Client: The target is a putative DNA-binding protein from Hyphomicrobiales: MTNKLAFKNLVLHTEKASDLLTAMANEKRLQILCALSDEELSVSRLADKVELSQSALSQHLAKLRALKLVSTRRDAQMIYYSVDSPMIEPVLDALNLVFTQHEAPGVVYKNK

My starting antibody Fv is: VH: QITLKESGPTLVKPTQTLTLTCTFSGFPSSIDAISASWIRQPPGKALEWLASIYKDDNKRYNPSLKSRLTVTKDTSKNQVVLTMTNMDPVDTATYYCARLKRFRLEYWGQGTLVTVSS VL: DIQMTQSPSSLSTSVGDRVTITCRASQDVSYRLAWYQQKPGKAPKLLIYDAFTLQSGVASRFSGSGSGTDFTFTISSLQPEDVATYFCQQGMRSRLTFGQGTKLEIK

Predicted starting complex, target first:
């Protein structure tokens, strides 16, 4: 677990950590990364899953590509995206753990 | 307690079609939320990936075998099914199914040896 | 297609020794590299993924490093139960290919 004296590794990499978090700090980009967590998806399937037009999706994907968090593959007319960074899954797992712990019996999760 | 189990014939004659079933147990979610792969290993040889099937029913096949392979899900039975046509003695191997997570094979079945001979 | 070449093909060493196995990819596979242990008559077991990330429940004496085309798997202090064949595997573009394996034995 983290060294409670300073988070020394984090302190040494705060600029990169900030860039990573900035790229992830958007509801749709989080949904995109979750959808890509286990498998690659075509642009059309990804757009459907996160409920975006392909043009809006393309803008989000460009931000993720800029930090090499996702990569592309072309198969004929289809473009596929996948997660291409070992940093993504640990952060998604940590967020998932946080929100699993906040689903204790007193929490109303439905009808937002 | 997550388990995967391969089932199917252990002996197949040349030219016949092999059908193997992988049954998933103990997962917190249904099979339609799980990606899976089939891998084989000839006796004493390297592992060879055959096929993957993803949550969205997207499929990928080993290009050298693609014309012979079909992978499907049967969500009502929590099963993934591999079909391989035109079996040949060189296809003799232990066949594994595995839970695919992104690109890693996180949980494996124990495997089933399939022998192809006349 | 991406070929994975392991070295050495077999290795015999003593309990407590440091073991190093290498894997080379014919093309850049980024961090999409996993290591598996296979004991005789058993299915492979995942040890390491993303080149350096230890799978849950795996002993800390196992480690991995590298990116791109050159990868290293290390056992810091060999234990008797580590006798097995070890495989690397890449997963670029939703295709999986394996190294030919390294058979590890104890003298």

How does it sit?

Consultant: The structures and outcomes here are all computed, with no experiments behind them. HC and LC mark the antibody's heavy and light chains, each numbered sequentially; residues without a chain label are the target's.

The Fv covers a largely acidic surface. HC K55 forms a salt bridge with D38, LC R32 with D84, and HC K101, HC R102 and HC R104 with E89, while HC D56 pairs with the basic R45. LC S94 hydrogen-bonds to E40, and LC Y31 and LC F52 rest against P86. This design is our first template, the reference for comparison until a mutant outranks it.

Client: What does LC S30N do?

Consultant: Predicted affinity decreases. The CDR-L1 serine only grazes D84, and with asparagine the Fv cannot be placed reliably. The longer side chain may not fit this arrangement, so serine stays.

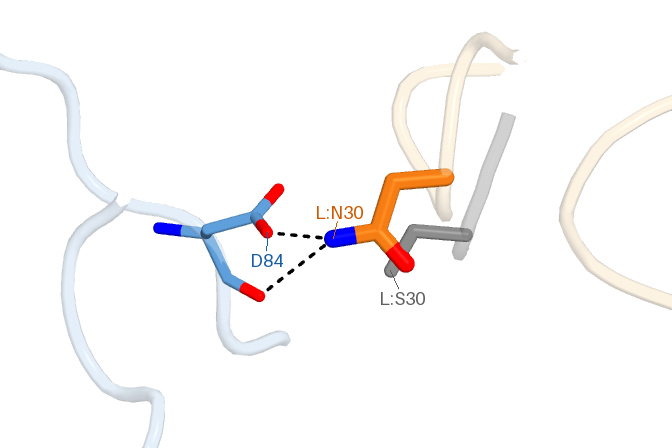
LC S30N beside D84, with the old side chain in gray, the new one in orange and the target in blue. Throughout, dashed lines are the polar contacts of just the one model drawn; only those that persist from model to model count as bonds in the text.

Client: And LC Y49R?

Consultant: Predicted binding is about the same. This framework tyrosine brushes E89, whereas arginine makes a salt bridge to it. E89 already has several basic partners, so another may add little. The template stands.

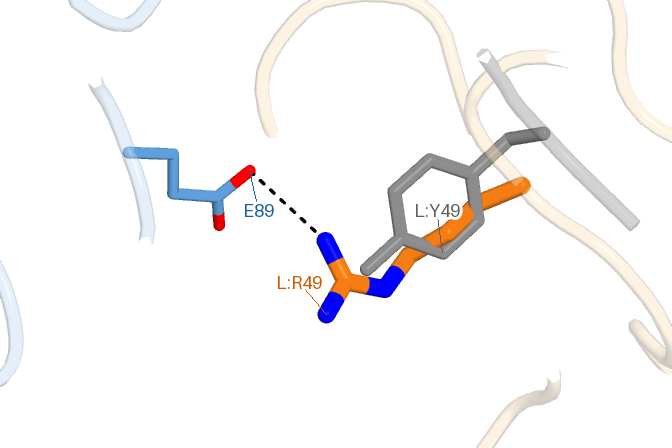
LC Y49R with target residue E89.

Client: What about LC Y31V?

Consultant: It is predicted to impair binding severely and is not kept. The CDR-L1 tyrosine lies against P86, and the mutant has no dependable binding mode. Aromatic rings stack well on proline, a contact that the short, branched valine probably cannot reproduce.

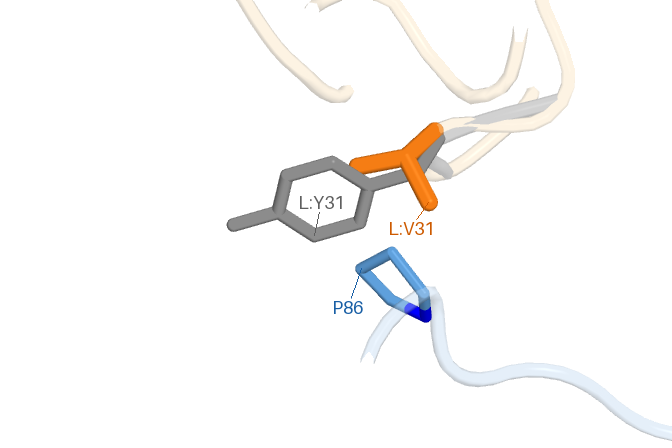
LC Y31V laid onto the template's pose, near target residue P86.

Client: How does LC S94K fare?

Consultant: Predicted affinity decreases sharply. The CDR-L3 serine hydrogen-bonds to E40. Lysine could in principle pair with that acid, yet the complex becomes uncertain, perhaps for lack of room.

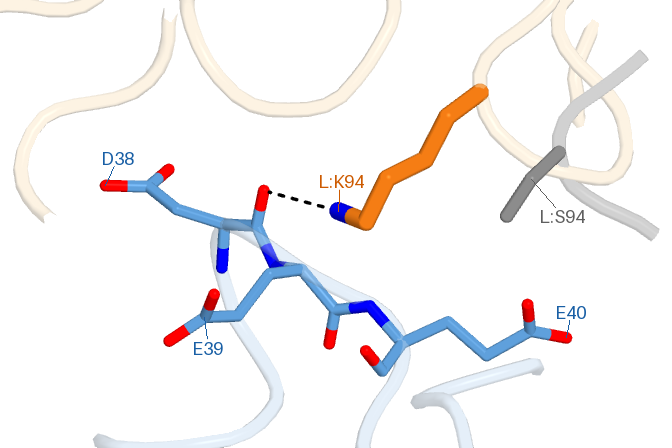
LC S94K with target residues D38, E39 and E40.

Client: And LC S94R?

Consultant: This is computed to be strongly unfavorable too, with no convincing placement. Both long, basic replacements do poorly, suggesting that a small hydrogen-bond donor suits E40 better here than an opposite charge. The template keeps serine.

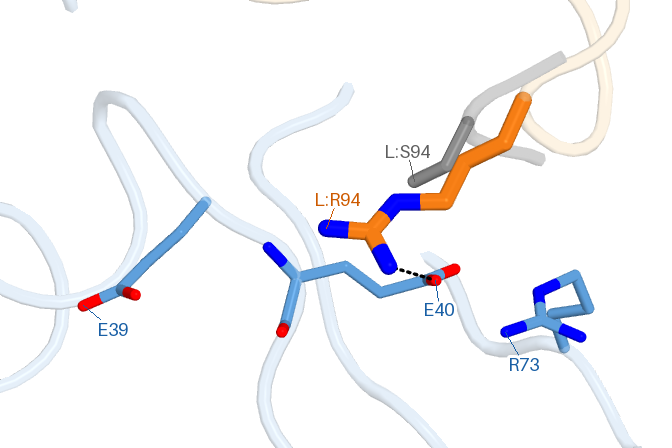
LC S94R with target residues E39, E40 and R73.

Client: What happens with HC D57W?

Consultant: Predicted affinity hardly moves. Neither residue at this CDR-H2 position keeps in touch with the target. Nearby, HC Y54 gains packing against D38 while HC R102 loses it, possibly an even trade. The mutation is not carried forward.

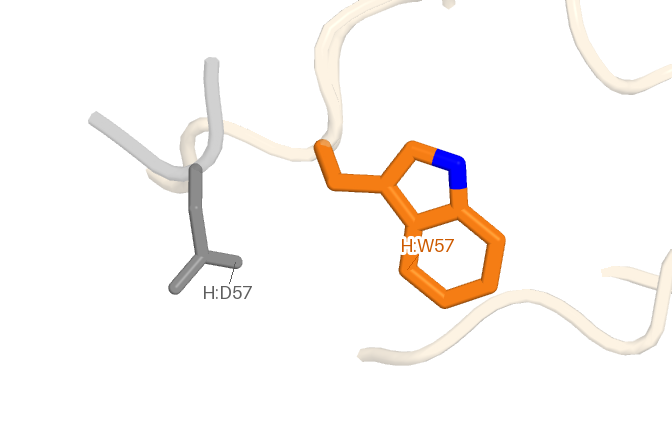
HC D57W, with no target residue close enough to draw.

Client: And LC F52Y?

Consultant: It is computed to be roughly neutral, so phenylalanine stays. Its ring, in CDR-L2, touches P86, while tyrosine makes no lasting contact. That particular contact therefore seems dispensable.

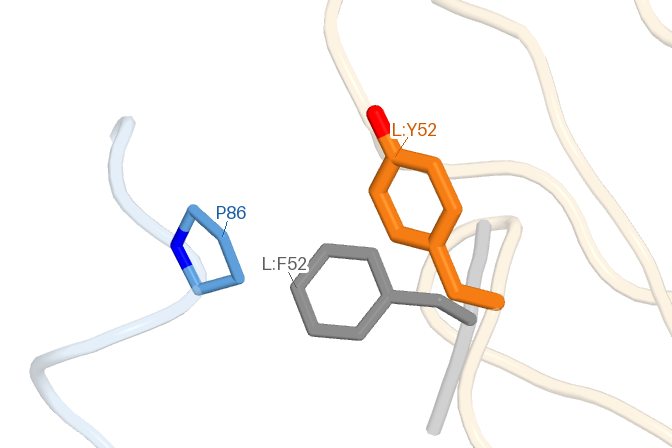
LC F52Y with target residue P86.

Client: What does LC S30Y give?

Consultant: It is predicted to diminish binding greatly and is dropped. Serine's glancing contact with D84 gives way to an ill-defined complex. As with asparagine, extra bulk may be hard to accommodate in this template.

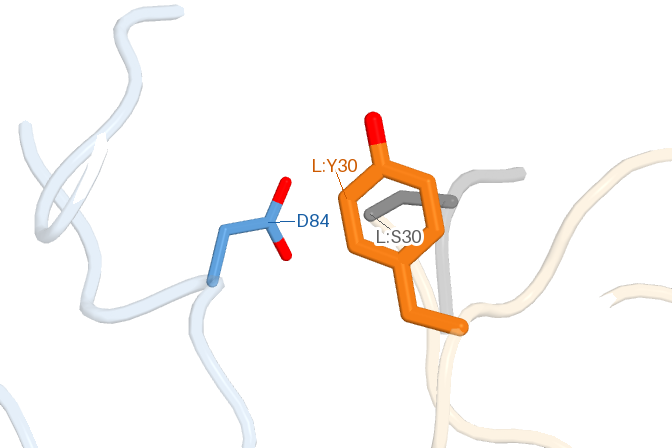
LC S30Y with target residue D84.

Client: How about HC R104Y?

Consultant: Predicted affinity decreases steeply. The CDR-H3 arginine forms a salt bridge with E89, which a neutral tyrosine cannot do, and the mutant finds no trustworthy orientation. That charge pair probably helps anchor this template, which keeps arginine.

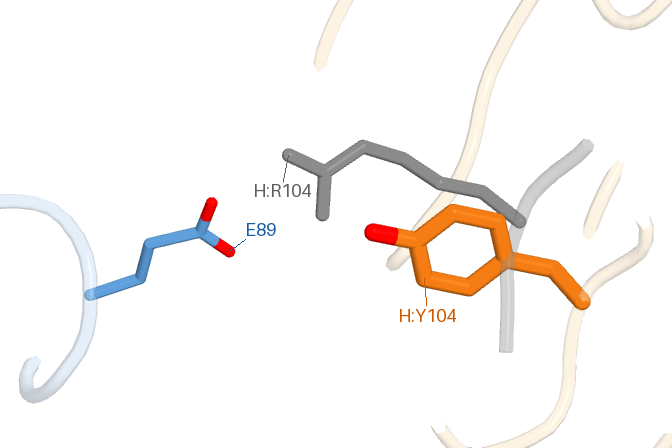
HC R104Y with target residue E89.

Client: And LC M92R?

Consultant: It is predicted to improve binding and becomes the template. The CDR-L3 methionine has no stable partner, whereas arginine forms a salt bridge with D84 and a hydrogen bond to S71, a better chemical match for this polar patch.

The Fv also shifts. HC N58 now hydrogen-bonds to E39 and leans on R45, HC R102 pairs with D93, and HC R60 escapes the like charge of R73. In exchange, HC K101 loses its bridge to E89 and HC R102 its packing against D38. The gain may reflect this whole rearrangement.

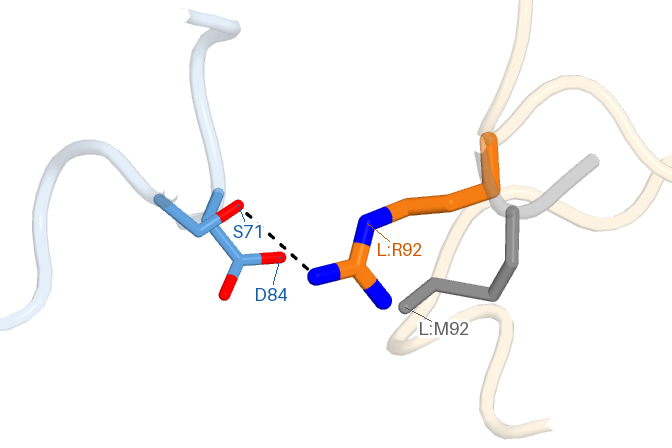
LC M92R with target residues S71 and D84.

Client: What does LC S30N do on this template?

Consultant: Here predicted affinity increases, and the mutation joins the template. In the shifted pose, serine already hydrogen-bonds to D84. Asparagine bonds to both the side chain and backbone of D84 and nestles against it. HC F103 also gains packing against E40, though LC R92 loses its bond to S71.

The same mutation is computed to be unfavorable in the starting design, so the shift plausibly puts D84 where the amide can use it. A substitution's value depends on its background.

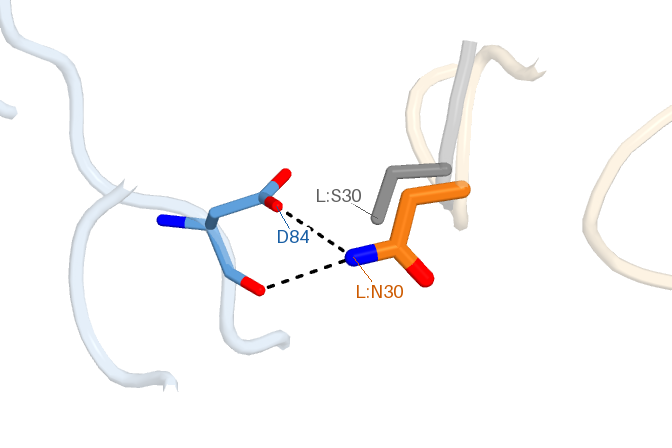
LC S30N in the LC R92 background, with target residue D84.

Client: What about HC N58W?

Consultant: That is computed to be highly unfavorable. The CDR-H2 asparagine hydrogen-bonds to E39 and sits against R45, but with tryptophan no reliable complex emerges. The large ring probably cannot copy the amide's geometry.

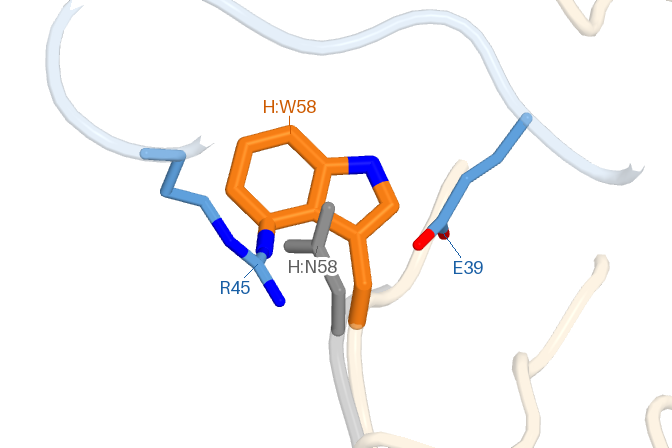
HC N58W with target residues E39 and R45.

Client: And HC N58S?

Consultant: It is also predicted to impair binding greatly. Serine holds neither E39 nor R45, and the Fv moves. HC R102 trades its D93 bridge for contacts with S37 and D38, HC R60 loses a hydrogen bond to the E40 backbone, and HC F103 leaves D38. A new bond from LC Y31 to the V83 backbone apparently cannot compensate. With larger and smaller residues both disfavored, asparagine seems to offer the reach and polarity needed, and it stays.

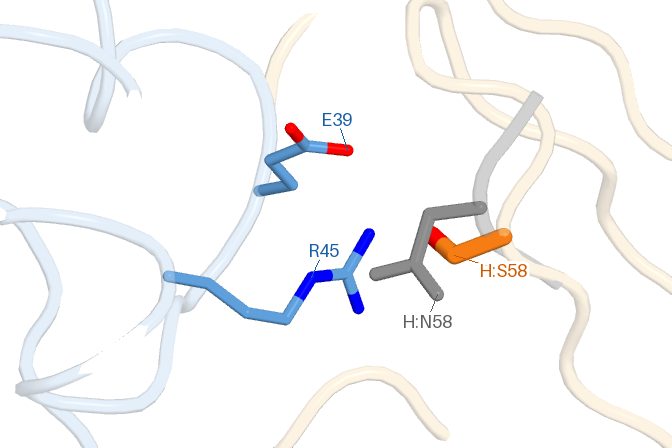
HC N58S with target residues E39 and R45.

Client: How does LC R95E fare?

Consultant: It is predicted to boost binding and enters the template. Its own contacts do not explain why: the CDR-L3 arginine has no persistent target partner, and glutamate lies near D75, a like charge. The benefit may be indirect, since HC R60 gains a salt bridge with E40, although it also approaches R73 again.

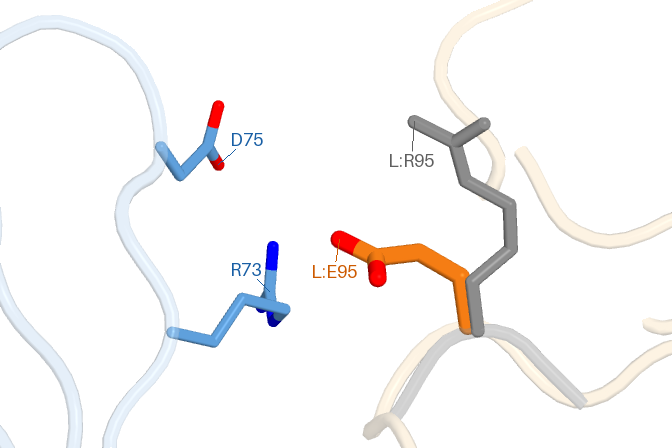
LC R95E with target residues R73 and D75.

Client: And HC K55Y?

Consultant: Predicted affinity is essentially unchanged. The CDR-H2 lysine's salt bridge with D38 is replaced by packing against D38 and a hydrogen bond to K49. These appear to be of similar worth, and the template keeps lysine.

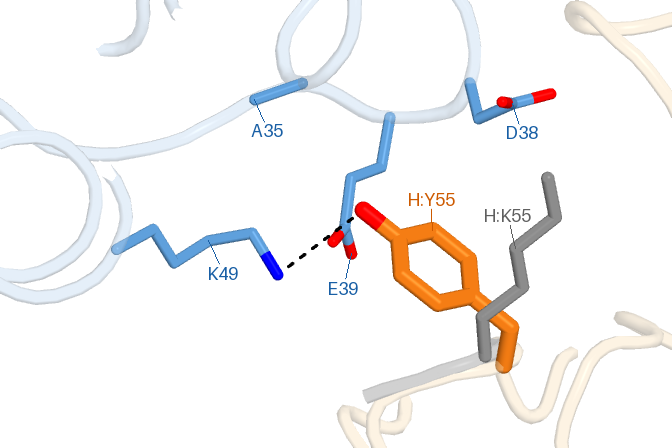
HC K55Y with target residues A35, D38, E39 and K49.

Client: Which design ranks highest overall?

Consultant: The one combining LC S30N, LC M92R and LC R95E, whose predicted affinity is far above the starting design's: VH: QITLKESGPTLVKPTQTLTLTCTFSGFPSSIDAISASWIRQPPGKALEWLASIYKDDNKRYNPSLKSRLTVTKDTSKNQVVLTMTNMDPVDTATYYCARLKRFRLEYWGQGTLVTVSS VL: DIQMTQSPSSLSTSVGDRVTITCRASQDVNYRLAWYQQKPGKAPKLLIYDAFTLQSGVASRFSGSGSGTDFTFTISSLQPEDVATYFCQQGRRSELTFGQGTKLEIK

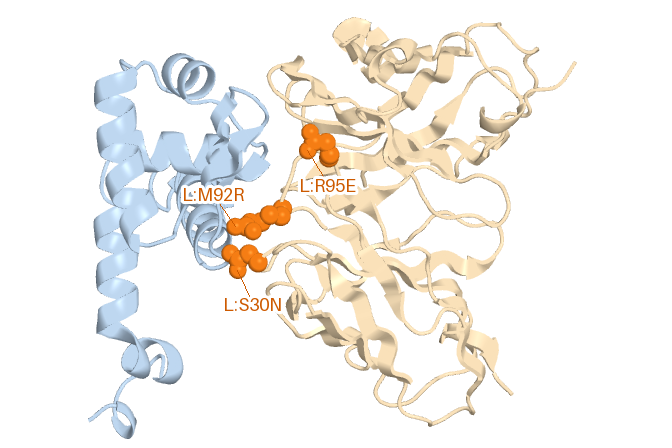
The whole final complex, with the target in pale blue, the Fv in pale orange and side chains that differ from the start as orange spheres.

Client: So what does this target want from a binder?

Consultant: The predictions favor well-placed basic and hydrogen-bonding groups along two acidic stretches. Between D84 and D93, that means arginines at LC 92, LC 32 and HC 102, paired with D84, E89 and D93 respectively. It also means an aromatic ring at LC 31 against P86 and, once LC R92 is present, asparagine at LC 30. Arginine at HC 104 is favored over tyrosine in the starting pose, though its salt bridge is absent from the final one.

Along D38 to E40, they favor compact polar residues: asparagine at HC 58 for E39 and serine at LC 94 for E40. HC R60 adds a salt bridge, HC Y54 and HC F103 supply aromatic packing, and HC D56 meets the nearby R45 and K49. Glutamate is preferred to arginine at LC 95, while HC 55, HC 57, LC 49 and LC 52 tolerate the replacements tried.

They argue against long basic residues at LC 94, tyrosine at LC 30, valine at LC 31, and tryptophan or serine at HC 58. Even on this acidic surface, added positive charge is predicted to help only where it fits.